Biochemist: The target is SulA, a bacterial inhibitor of cell division, and the binder is a 93-residue minibinder.

SulA's sequence is: MLIEHSSSQLMAINFESPFQQVLQQQRLLLKSLNKAKKWQLWLSDRPMLKRSWVNIAGLDKQKVVHLSNLKNENLISTIEKALKSKTCSYIVACINDLNEQDKLRIEQAVSISDTCLLLVHDEPTQQTVQYH

The starting binder is: MTKEELKALFDDDGLAFADAVFAMPAFVEEVIDSGKLDEPQTGEYEFEIAGQTVTVYIDVELVEEDGEEYIKAWFRADDNPPGEYEEYEIVVQ

Structure prediction before any mutation:
């Protein structure tokens, strides 16, 4: 199952990162997906997950893996591997600027997997507004 | 092998990169089960990356940040100290 989540509207007001927003807004879903002996996998290109947020959301932090520093090509390949491996309760991935080939790769991997992927779209902070 | 050379090999072979990434949680579980997490641990692994057999080292240590303990793991291309390549955070309890 693929679930898409946009975080840009609330981030400036309430949250330090899109992952904090997901933990607060999707916690019941994530609790329902959580399985004993399987990992909660959080994927991003920078540090975006604090352990205290997992606790506050009421999700057990046992078996939580946060992989940061994943660039586009490595991030997509890691998503594909995780979906096929059946080792994860769910995957939460923060992705910006997917090209059409990468979108098709993700959709194909999701279509053959029972693992839920929550795809978080973080708005770029650098439209032309970087001049401000 | 240098950090830049290992990164270039993984950029050419994203599936091999994913395999190395998933070896980190597996090694963390081994270290926890062995009871040796009270000191930094290093494992040595061979991967096929871009058609080449490469030795990759995986480091694991317990760290404390903001009053919380967590397990940090990363991989590197040689036995030089940590800080030579990408760092990944694993939270295990």
């Amino acid at each position: 199952m693929l679930i898409e989540h946009s975080s840009s509207q609330l981030m400036a007001i309430n949250f330090e990162s899109p992952f904090q927003q997901v933990l607060q807004q999707q916690r019941l879903l994530l609790k329902s997906l959580n399985k004993a002996k399987k990992w909660q996998l959080w994927l991003s290109d920078r540090p975006m997950l604090k352990r205290s947020w997992v606790n506050i959301a009421g999700l057990d932090k046992q078996k939580v893996v946060h992989l940061s520093n994943l660039k586009n090509e490595n991030l997509i390949s890691t998503i594909e591997k995780a979906l096929k491996s059946k080792t994860c309760s769910y995957i939460v991935a923060c992705i910006n600027d997917l090209n059409e080939q990468d979108k098709l790769r993700i959709e194909q991997a999701v279509s053959i997997s029972d693992t839920c992927l929550l795809l978080v779209h973080d708005e770029p902070t650098q439209q032309t507004v970087q001049y401000h | 092998m240098t950090k830049e050379e290992l990164k270039a090999l993984f950029d050419d072979d994203g599936l091999a990169f994913a395999d190395a990434v998933f070896a980190m949680p597996a090694f963390v579980e081994e270290v926890i089960d062995s009871g040796k997490l009270d000191e930094p641990q290093t494992g040595e692994y061979e991967f096929e990356i871009a058609g080449q057999t490469v030795t990759v080292y995986i480091d694991v240590e317990l760290v404390e940040e903001d009053g919380e303990e967590y397990i940090k793991a990363w991989f590197r291309a040689d036995d030089n100290p940590p800080g030579e390549y990408e760092e990944y955070e694993i939270v295990v309890q």

What does the site look like?

Structural biologist: SulA offers hydrophobic Trp39, Val65, Leu67 and Leu70, bordered by Asn74 and positively charged Arg51, Lys63 and Lys81. The binder meets them mainly through its second helix and last strand. Every structure and every verdict on binding here comes from computation, not measurement.

Biochemist: Binder Asp11 grazes SulA's Asn74. Does tyrosine in place of Asp11 leave binding intact?

Structural biologist: No, it severely impairs predicted binding. No reliable arrangement of the complex emerges, so the contacts can't say why.

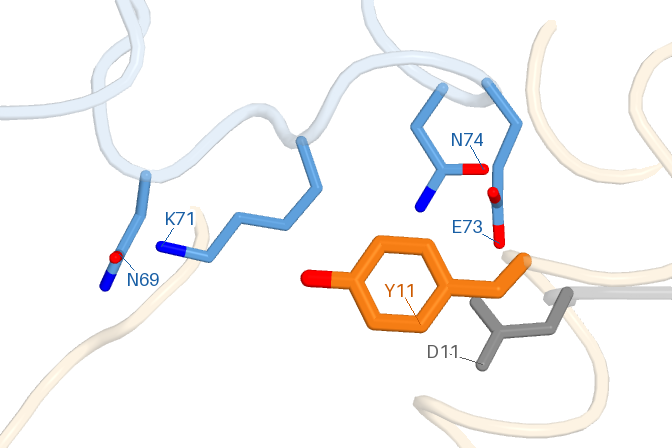
Tyrosine (orange) in place of Asp11 (gray), overlaid on the parent's pose near SulA's Lys71 and Asn74 (blue). Here and below, any dashes link polar atoms that lie close in one sampled model; only those that persist from model to model count as bonds in the text.

Biochemist: Glu69, in the binder's third strand, just reaches SulA's Arg51. Is binding lost with threonine in place of Glu69?

Structural biologist: No, a large gain is predicted, and this becomes the parent sequence. Thr69 makes no lasting contact, but binder Asp11, Glu68 and Glu87 now engage SulA's Lys71, Asn55 and Ser68, respectively. The benefit is probably indirect.

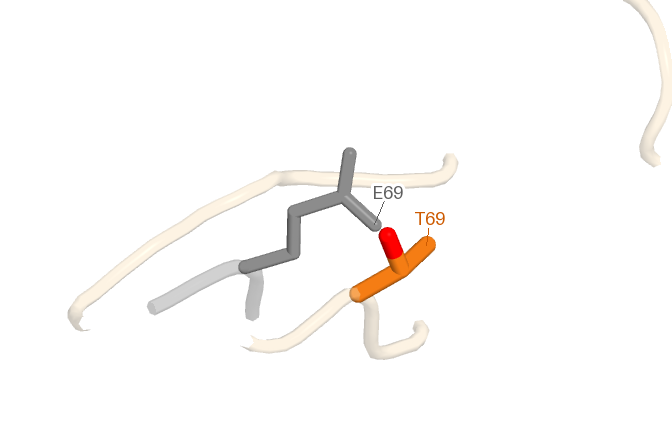
Threonine in place of Glu69, with no SulA residue close enough to show.

Biochemist: Binder Asp11 bonds with SulA's Lys71 and Asn74, Val91 meets its Arg51 and Val64, and Gln93 skims its Gln62 and Lys63. Any penalty from glutamine in place of Asp11, tryptophan in place of Val91 and leucine in place of Gln93?

Structural biologist: Yes, a predicted penalty. Trp91 spreads across SulA's Leu49, Lys50, Arg51 and Val64, and Leu93 meets its Lys61, but Gln11 lacks the aspartate's salt bridge and hydrogen bond. That loss may outweigh the added packing, though no substitution is isolated.

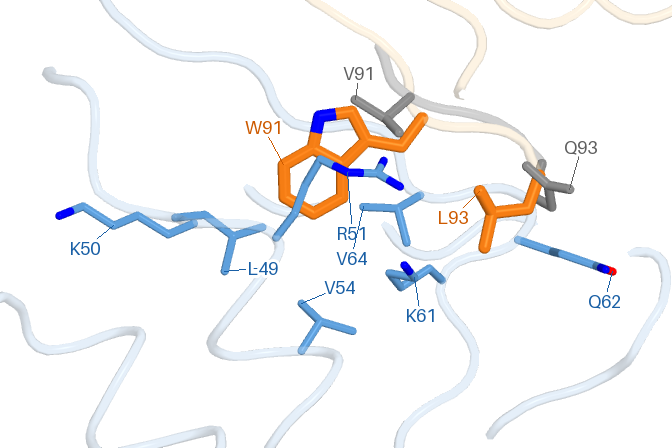
Tryptophan in place of Val91 and leucine in place of Gln93, near SulA's Arg51, Lys61 and Val64.

Biochemist: Ile90, in the binder's last strand, rests on SulA's Val65. Should leucine in place of Ile90 go into affinity maturation?

Structural biologist: Not in this parent sequence; it seems to undermine modelled binding badly. Leu90 only brushes SulA's Val64, suggesting that side-chain shape matters in this setting.

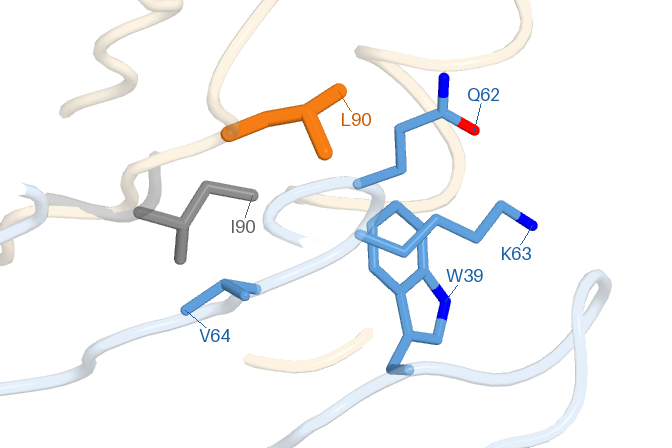
Leucine in place of Ile90 near SulA's Trp39 and Val64, with the parent overlaid on the new pose.

Biochemist: Lys7, in the binder's first helix, lightly touches SulA's Asn69. Does glutamate in place of Lys7 leave binding intact?

Structural biologist: No, it impairs predicted binding. Glu7 has no persistent partner, and losing so faint a contact hardly explains the decline.

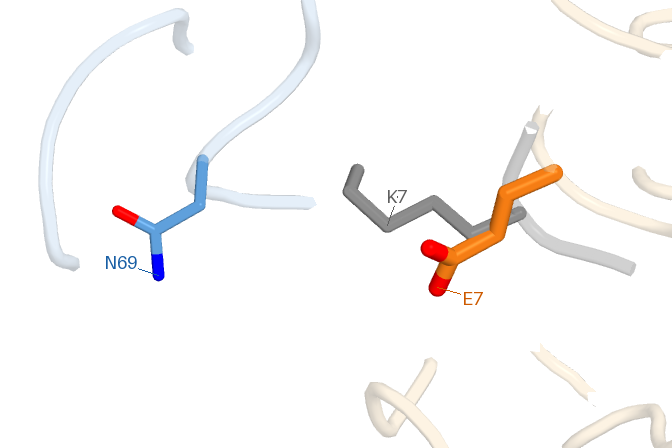
Glutamate in place of Lys7, near SulA's Asn69.

Biochemist: Phe17, in the binder's second helix, lies against SulA's Leu70 and Asn74. Is binding lost with leucine in place of Phe17?

Structural biologist: Yes, predicted binding declines steeply, and the binder's placement becomes uncertain. Hydrophobic character alone is apparently insufficient here.

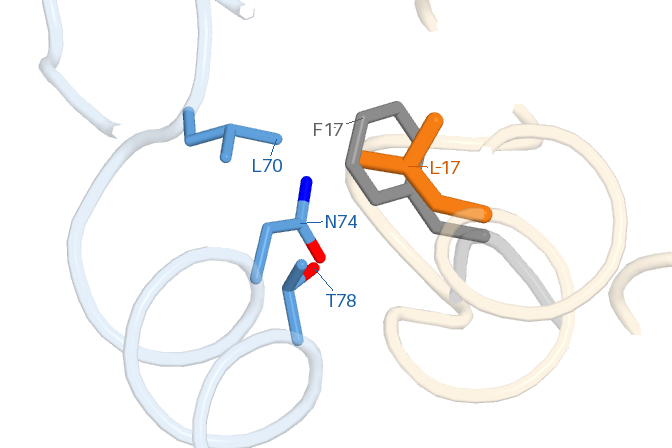
Leucine in place of Phe17, near SulA's Leu70, Asn74 and Thr78.

Biochemist: Binder Glu29 bonds with SulA's Trp39 and Lys63, while Tyr70 leans on its Arg51. Any penalty from lysine in place of Glu29 and arginine in place of Tyr70?

Structural biologist: Yes, a heavy one is predicted. The binder shifts, Lys29 finds no stable partner, and Arg70 only skims SulA's Leu49 and Lys50. Adding positive charges beside a positive surface probably causes repulsion, though either substitution could dominate.

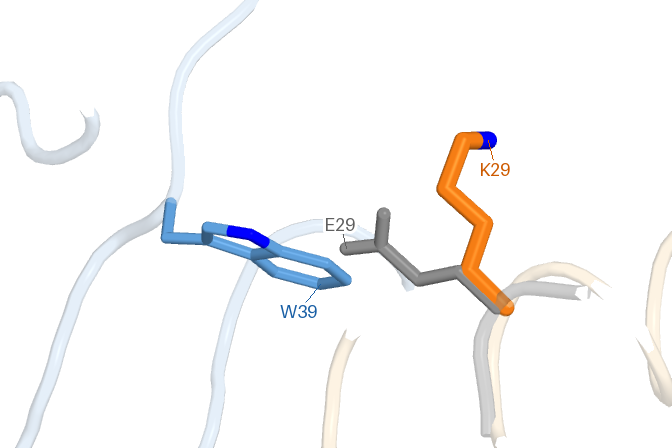
Lysine in place of Glu29 near SulA's Trp39, with the parent overlaid on the new pose.

Biochemist: Binder Phe10 grazes SulA's Asn74, and Asp19 forms a salt bridge with its Lys81. Should histidine in place of Phe10 and proline in place of Asp19 go into affinity maturation?

Structural biologist: No; they seem to undermine computed binding severely, leaving no dependable pose. Proline removes the charge and may distort the second helix, but histidine could contribute too.

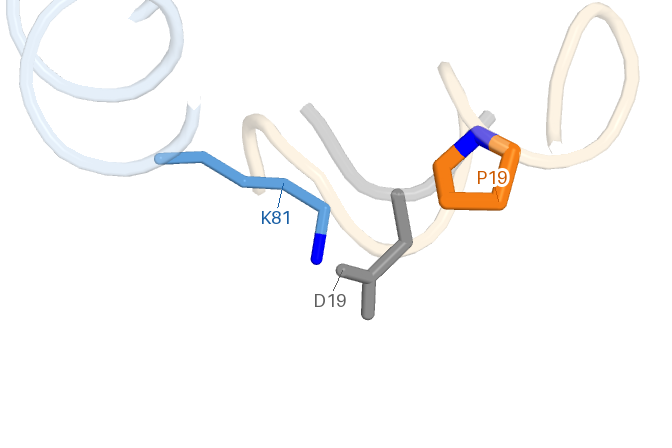
Proline in place of Asp19, overlaid on the parent's pose near SulA's Lys81.

Biochemist: Binder Glu87 shares a backbone hydrogen bond with SulA's Ser68, and Ile90 covers its Val65. Do leucine in place of Glu87 and glutamine in place of Ile90 leave binding intact?

Structural biologist: No, predicted binding suffers greatly. Leu87 reaches SulA's Leu67, but the backbone bond disappears and Gln90 makes only glancing contacts. Polar glutamine may suit this hydrophobic patch poorly.

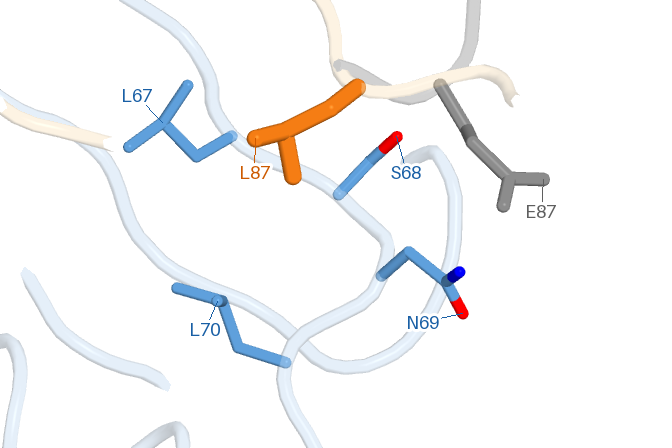
Leucine in place of Glu87, near SulA's Leu67 and Ser68.

Biochemist: Binder Phe17 touches SulA's Leu70 and Asn74, and Pro25 its Trp39. Is binding lost with tyrosine in place of Phe17 and isoleucine in place of Pro25?

Structural biologist: No, a gain is predicted, and both enter the parent sequence. Tyr17 keeps the same partners, while Ile25 spans SulA's Trp39 and Val65. Broader hydrophobic coverage or a more regular helix could explain it, though this design doesn't separate the substitutions.

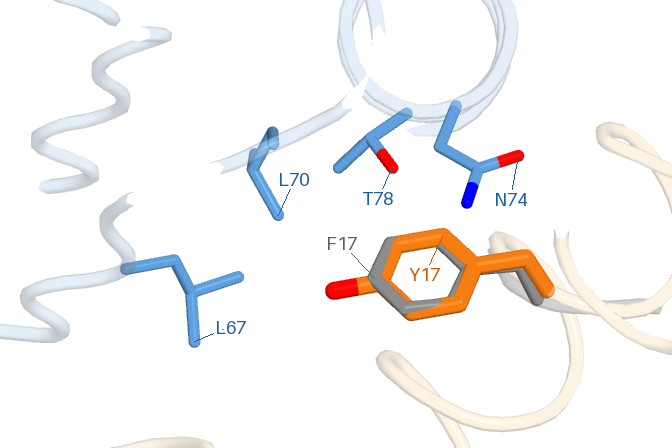
Tyrosine in place of Phe17, near SulA's Leu70 and Asn74.

Biochemist: Binder Asp11 touches SulA's Lys71, Glu89 bonds with its Arg51 and His66, and Gln93 meets its Lys61. Any penalty from asparagine in place of Asp11, aspartate in place of Glu89 and glutamate in place of Gln93?

Structural biologist: None is predicted, and no bonus either, so the parent sequence stays. Asn11 adds a hydrogen bond to SulA's Asn74, the shorter Asp89 trades both bonds for contact with its Met48, and Glu93 keeps its partner. Gains and losses may cancel.

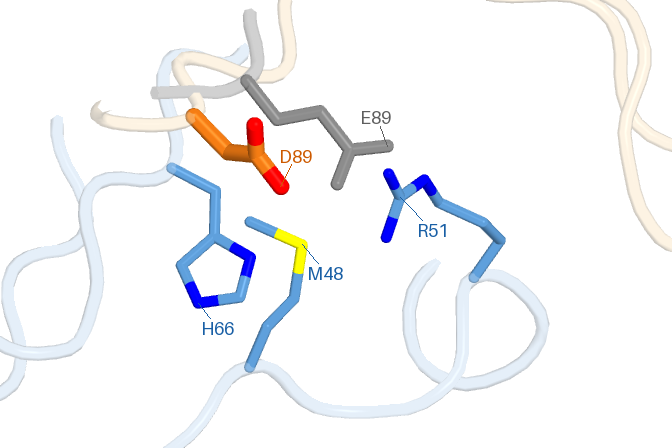
Aspartate in place of Glu89, near SulA's Met48, Arg51 and His66.

Biochemist: Binder Leu15 brushes SulA's Ser77, and Tyr17 covers its Leu70 and Asn74. Should glutamate in place of both Leu15 and Tyr17 go into affinity maturation?

Structural biologist: Optional; modelled binding seems unaffected, and neither is kept. Glu17 touches only SulA's Leu70, while Glu15 bonds with its Ser77 and Arg105 despite the like-charged Glu80 nearby. Those bonds may offset losing the ring.

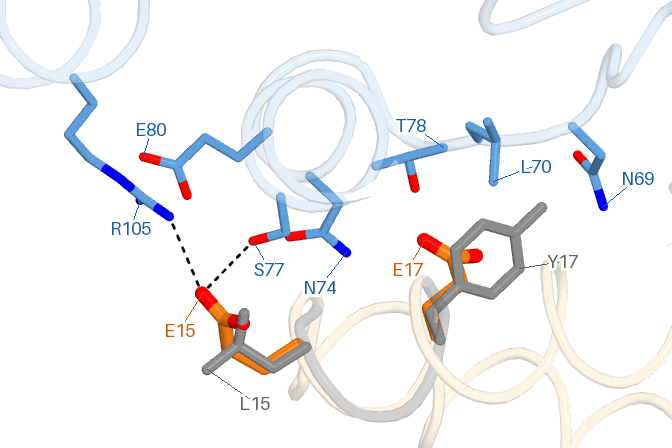
Glutamate in place of Leu15 and Tyr17, near SulA's Leu70, Ser77 and Arg105.

Biochemist: Binder Phe22 sits against SulA's Lys81 and Ala82, and Glu89 pairs with its Arg51 and His66. Does tyrosine in place of both Phe22 and Glu89 leave binding intact?

Structural biologist: Yes, essentially untouched in the prediction, so the parent sequence stands. Tyr22 adds a hydrogen bond to SulA's Thr87, and Tyr89 one to its Trp53, perhaps merely compensating for the lost salt bridge to Arg51.

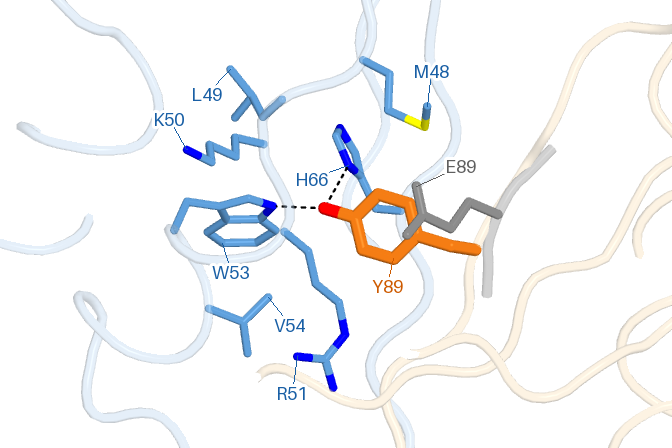
Tyrosine in place of Glu89, near SulA's Arg51, Trp53 and His66.

Biochemist: Binder Tyr70 leans on SulA's Arg51. Is binding lost with glutamate in place of Tyr70?

Structural biologist: Yes, predicted binding declines. Glu70 still touches that arginine but forms no salt bridge. An aromatic ring may better suit its flat, charged end.

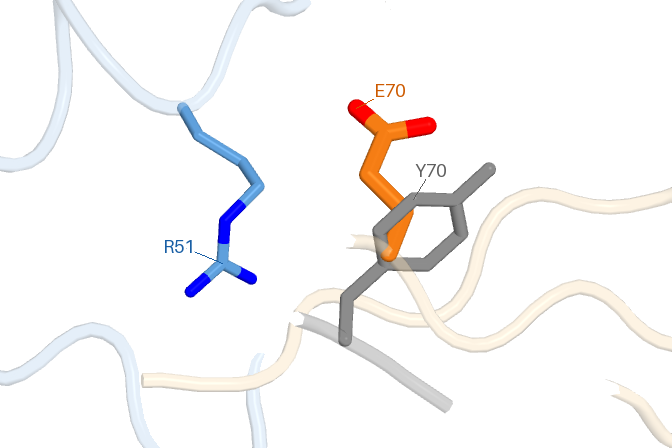
Glutamate in place of Tyr70, near SulA's Arg51.

Biochemist: Gly14, in the binder's second helix, skims SulA's Glu73, Asn74 and Ser77. Any penalty from threonine in place of Gly14?

Structural biologist: Neither penalty nor bonus is predicted, and it isn't kept. Thr14 engages all three more closely, but backbone bonds to SulA's Val64 and His66 disappear, possibly cancelling the benefit.

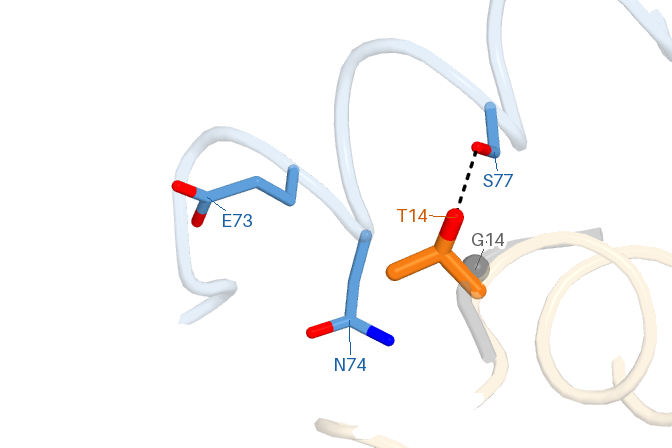
Threonine in place of Gly14, near SulA's Glu73, Asn74 and Ser77.

Biochemist: Binder Asp19 pairs with SulA's Lys81. Should tyrosine in place of Asp19 go into affinity maturation?

Structural biologist: No; it seems to weaken computed binding. Tyr19 rests against the lysine, but packing apparently cannot replace the salt bridge.

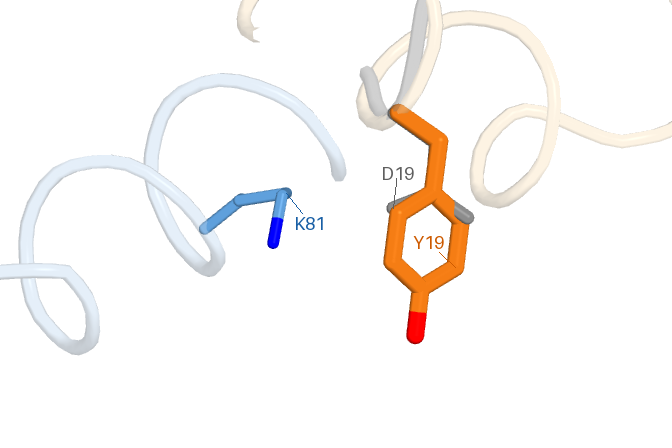
Tyrosine in place of Asp19, near SulA's Lys81.

Biochemist: Binder Asp11 meets SulA's Lys71, and Tyr17 its Leu70 and Asn74. Do lysine in place of Asp11 and glutamate in place of Tyr17 leave binding intact?

Structural biologist: No, they sharply impair predicted binding. Both only graze SulA around Asn69, and two backbone bonds along the last strand vanish. Lys11 may repel SulA's Lys71, and this time there is no Glu15 to offset the missing ring.

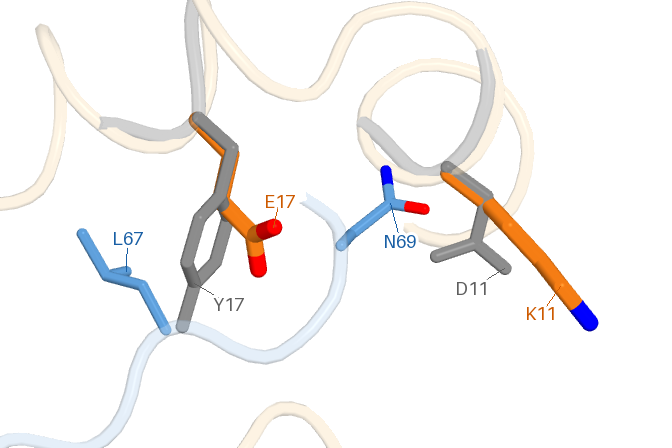
Lysine in place of Asp11 and glutamate in place of Tyr17 near SulA's Leu67 and Asn69, with the parent overlaid on the new pose.

Biochemist: Binder Ala18 nestles against SulA's Ser77 and Lys81. Is binding lost with valine in place of Ala18?

Structural biologist: Yes, a large decline is predicted. Val18 meets SulA's Thr78 and Lys81, while binder Asp11, Tyr17 and Tyr88 lose contacts. The branched side chain probably crowds a tight spot.

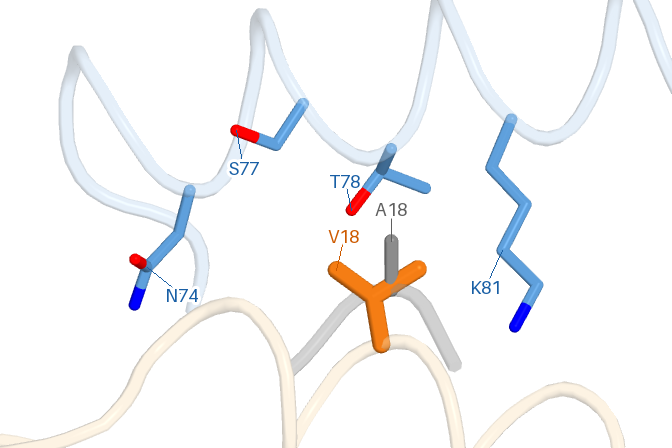
Valine in place of Ala18, near SulA's Ser77, Thr78 and Lys81.

Biochemist: Binder Tyr17 covers SulA's Leu70 and Asn74, Ile90 covers its Trp39 and Val65, and Tyr57, in the second strand, has no regular partner. Any penalty from phenylalanine in place of Tyr17 and leucine in place of both Tyr57 and Ile90?

Structural biologist: None; it's a predicted bonus, and all three are kept. Phe17 retains the same partners, Leu57 makes no lasting contact, and Leu90 rests on SulA's Val65, while binder Tyr88 moves from SulA's Leu67 to Leu70. Leu90 alone fares badly in the earlier parent, so its effect seems to depend on the surrounding sequence. The contacts don't clearly explain the gain.

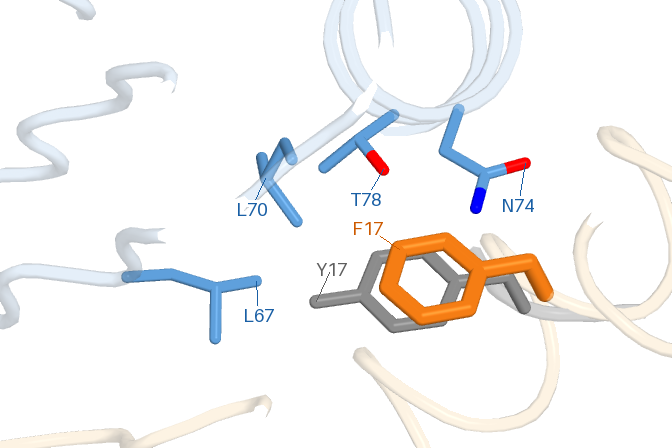
Phenylalanine in place of Tyr17, near SulA's Leu67, Leu70 and Asn74.

Biochemist: Which design is best overall?

Structural biologist: That one, with far better predicted binding than the start and a confidently modelled interface. It carries isoleucine in place of Pro25, threonine in place of Glu69, and leucine in place of both Tyr57 and Ile90.

Its sequence is: MTKEELKALFDDDGLAFADAVFAMIAFVEEVIDSGKLDEPQTGEYEFEIAGQTVTVLIDVELVEEDGETYIKAWFRADDNPPGEYEEYELVVQ

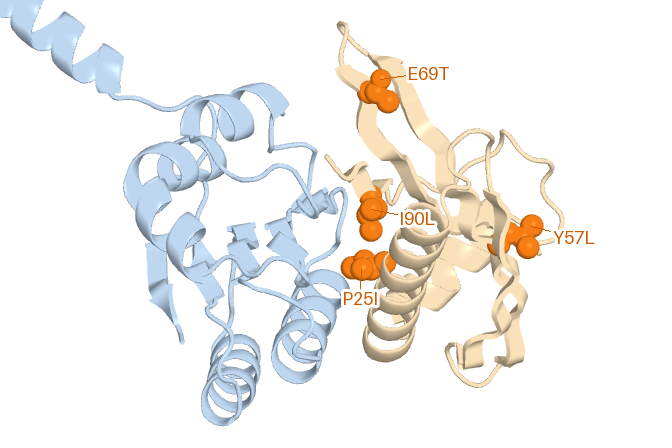
The final complex, with SulA pale blue, the binder pale orange and side chains that differ from the start as orange spheres.

Biochemist: So what does SulA want from a binder?

Structural biologist: Along the binder's second helix, the predictions favor an aromatic ring at position 17 against SulA's Leu70, a small Ala18, an acidic Asp19 facing its Lys81, and phenylalanine or tyrosine at position 22. The best design also sets hydrophobic Ile25 on SulA's Trp39 and acidic Glu29 beside its Lys63. On the binder's strands, they favor aromatic Tyr70 against SulA's Arg51, threonine over glutamate at position 69, and a hydrophobic residue at position 90 over SulA's Val65, with the better shape depending on context.

They argue against leucine at position 17, extra bulk at 18 and losing the charge at 19. Less directly, the combined substitutions warn against adding positive charges opposite SulA's lysines and arginine. Extra side-chain contacts tend to bring no predicted gain when salt bridges or backbone bonds are lost in exchange.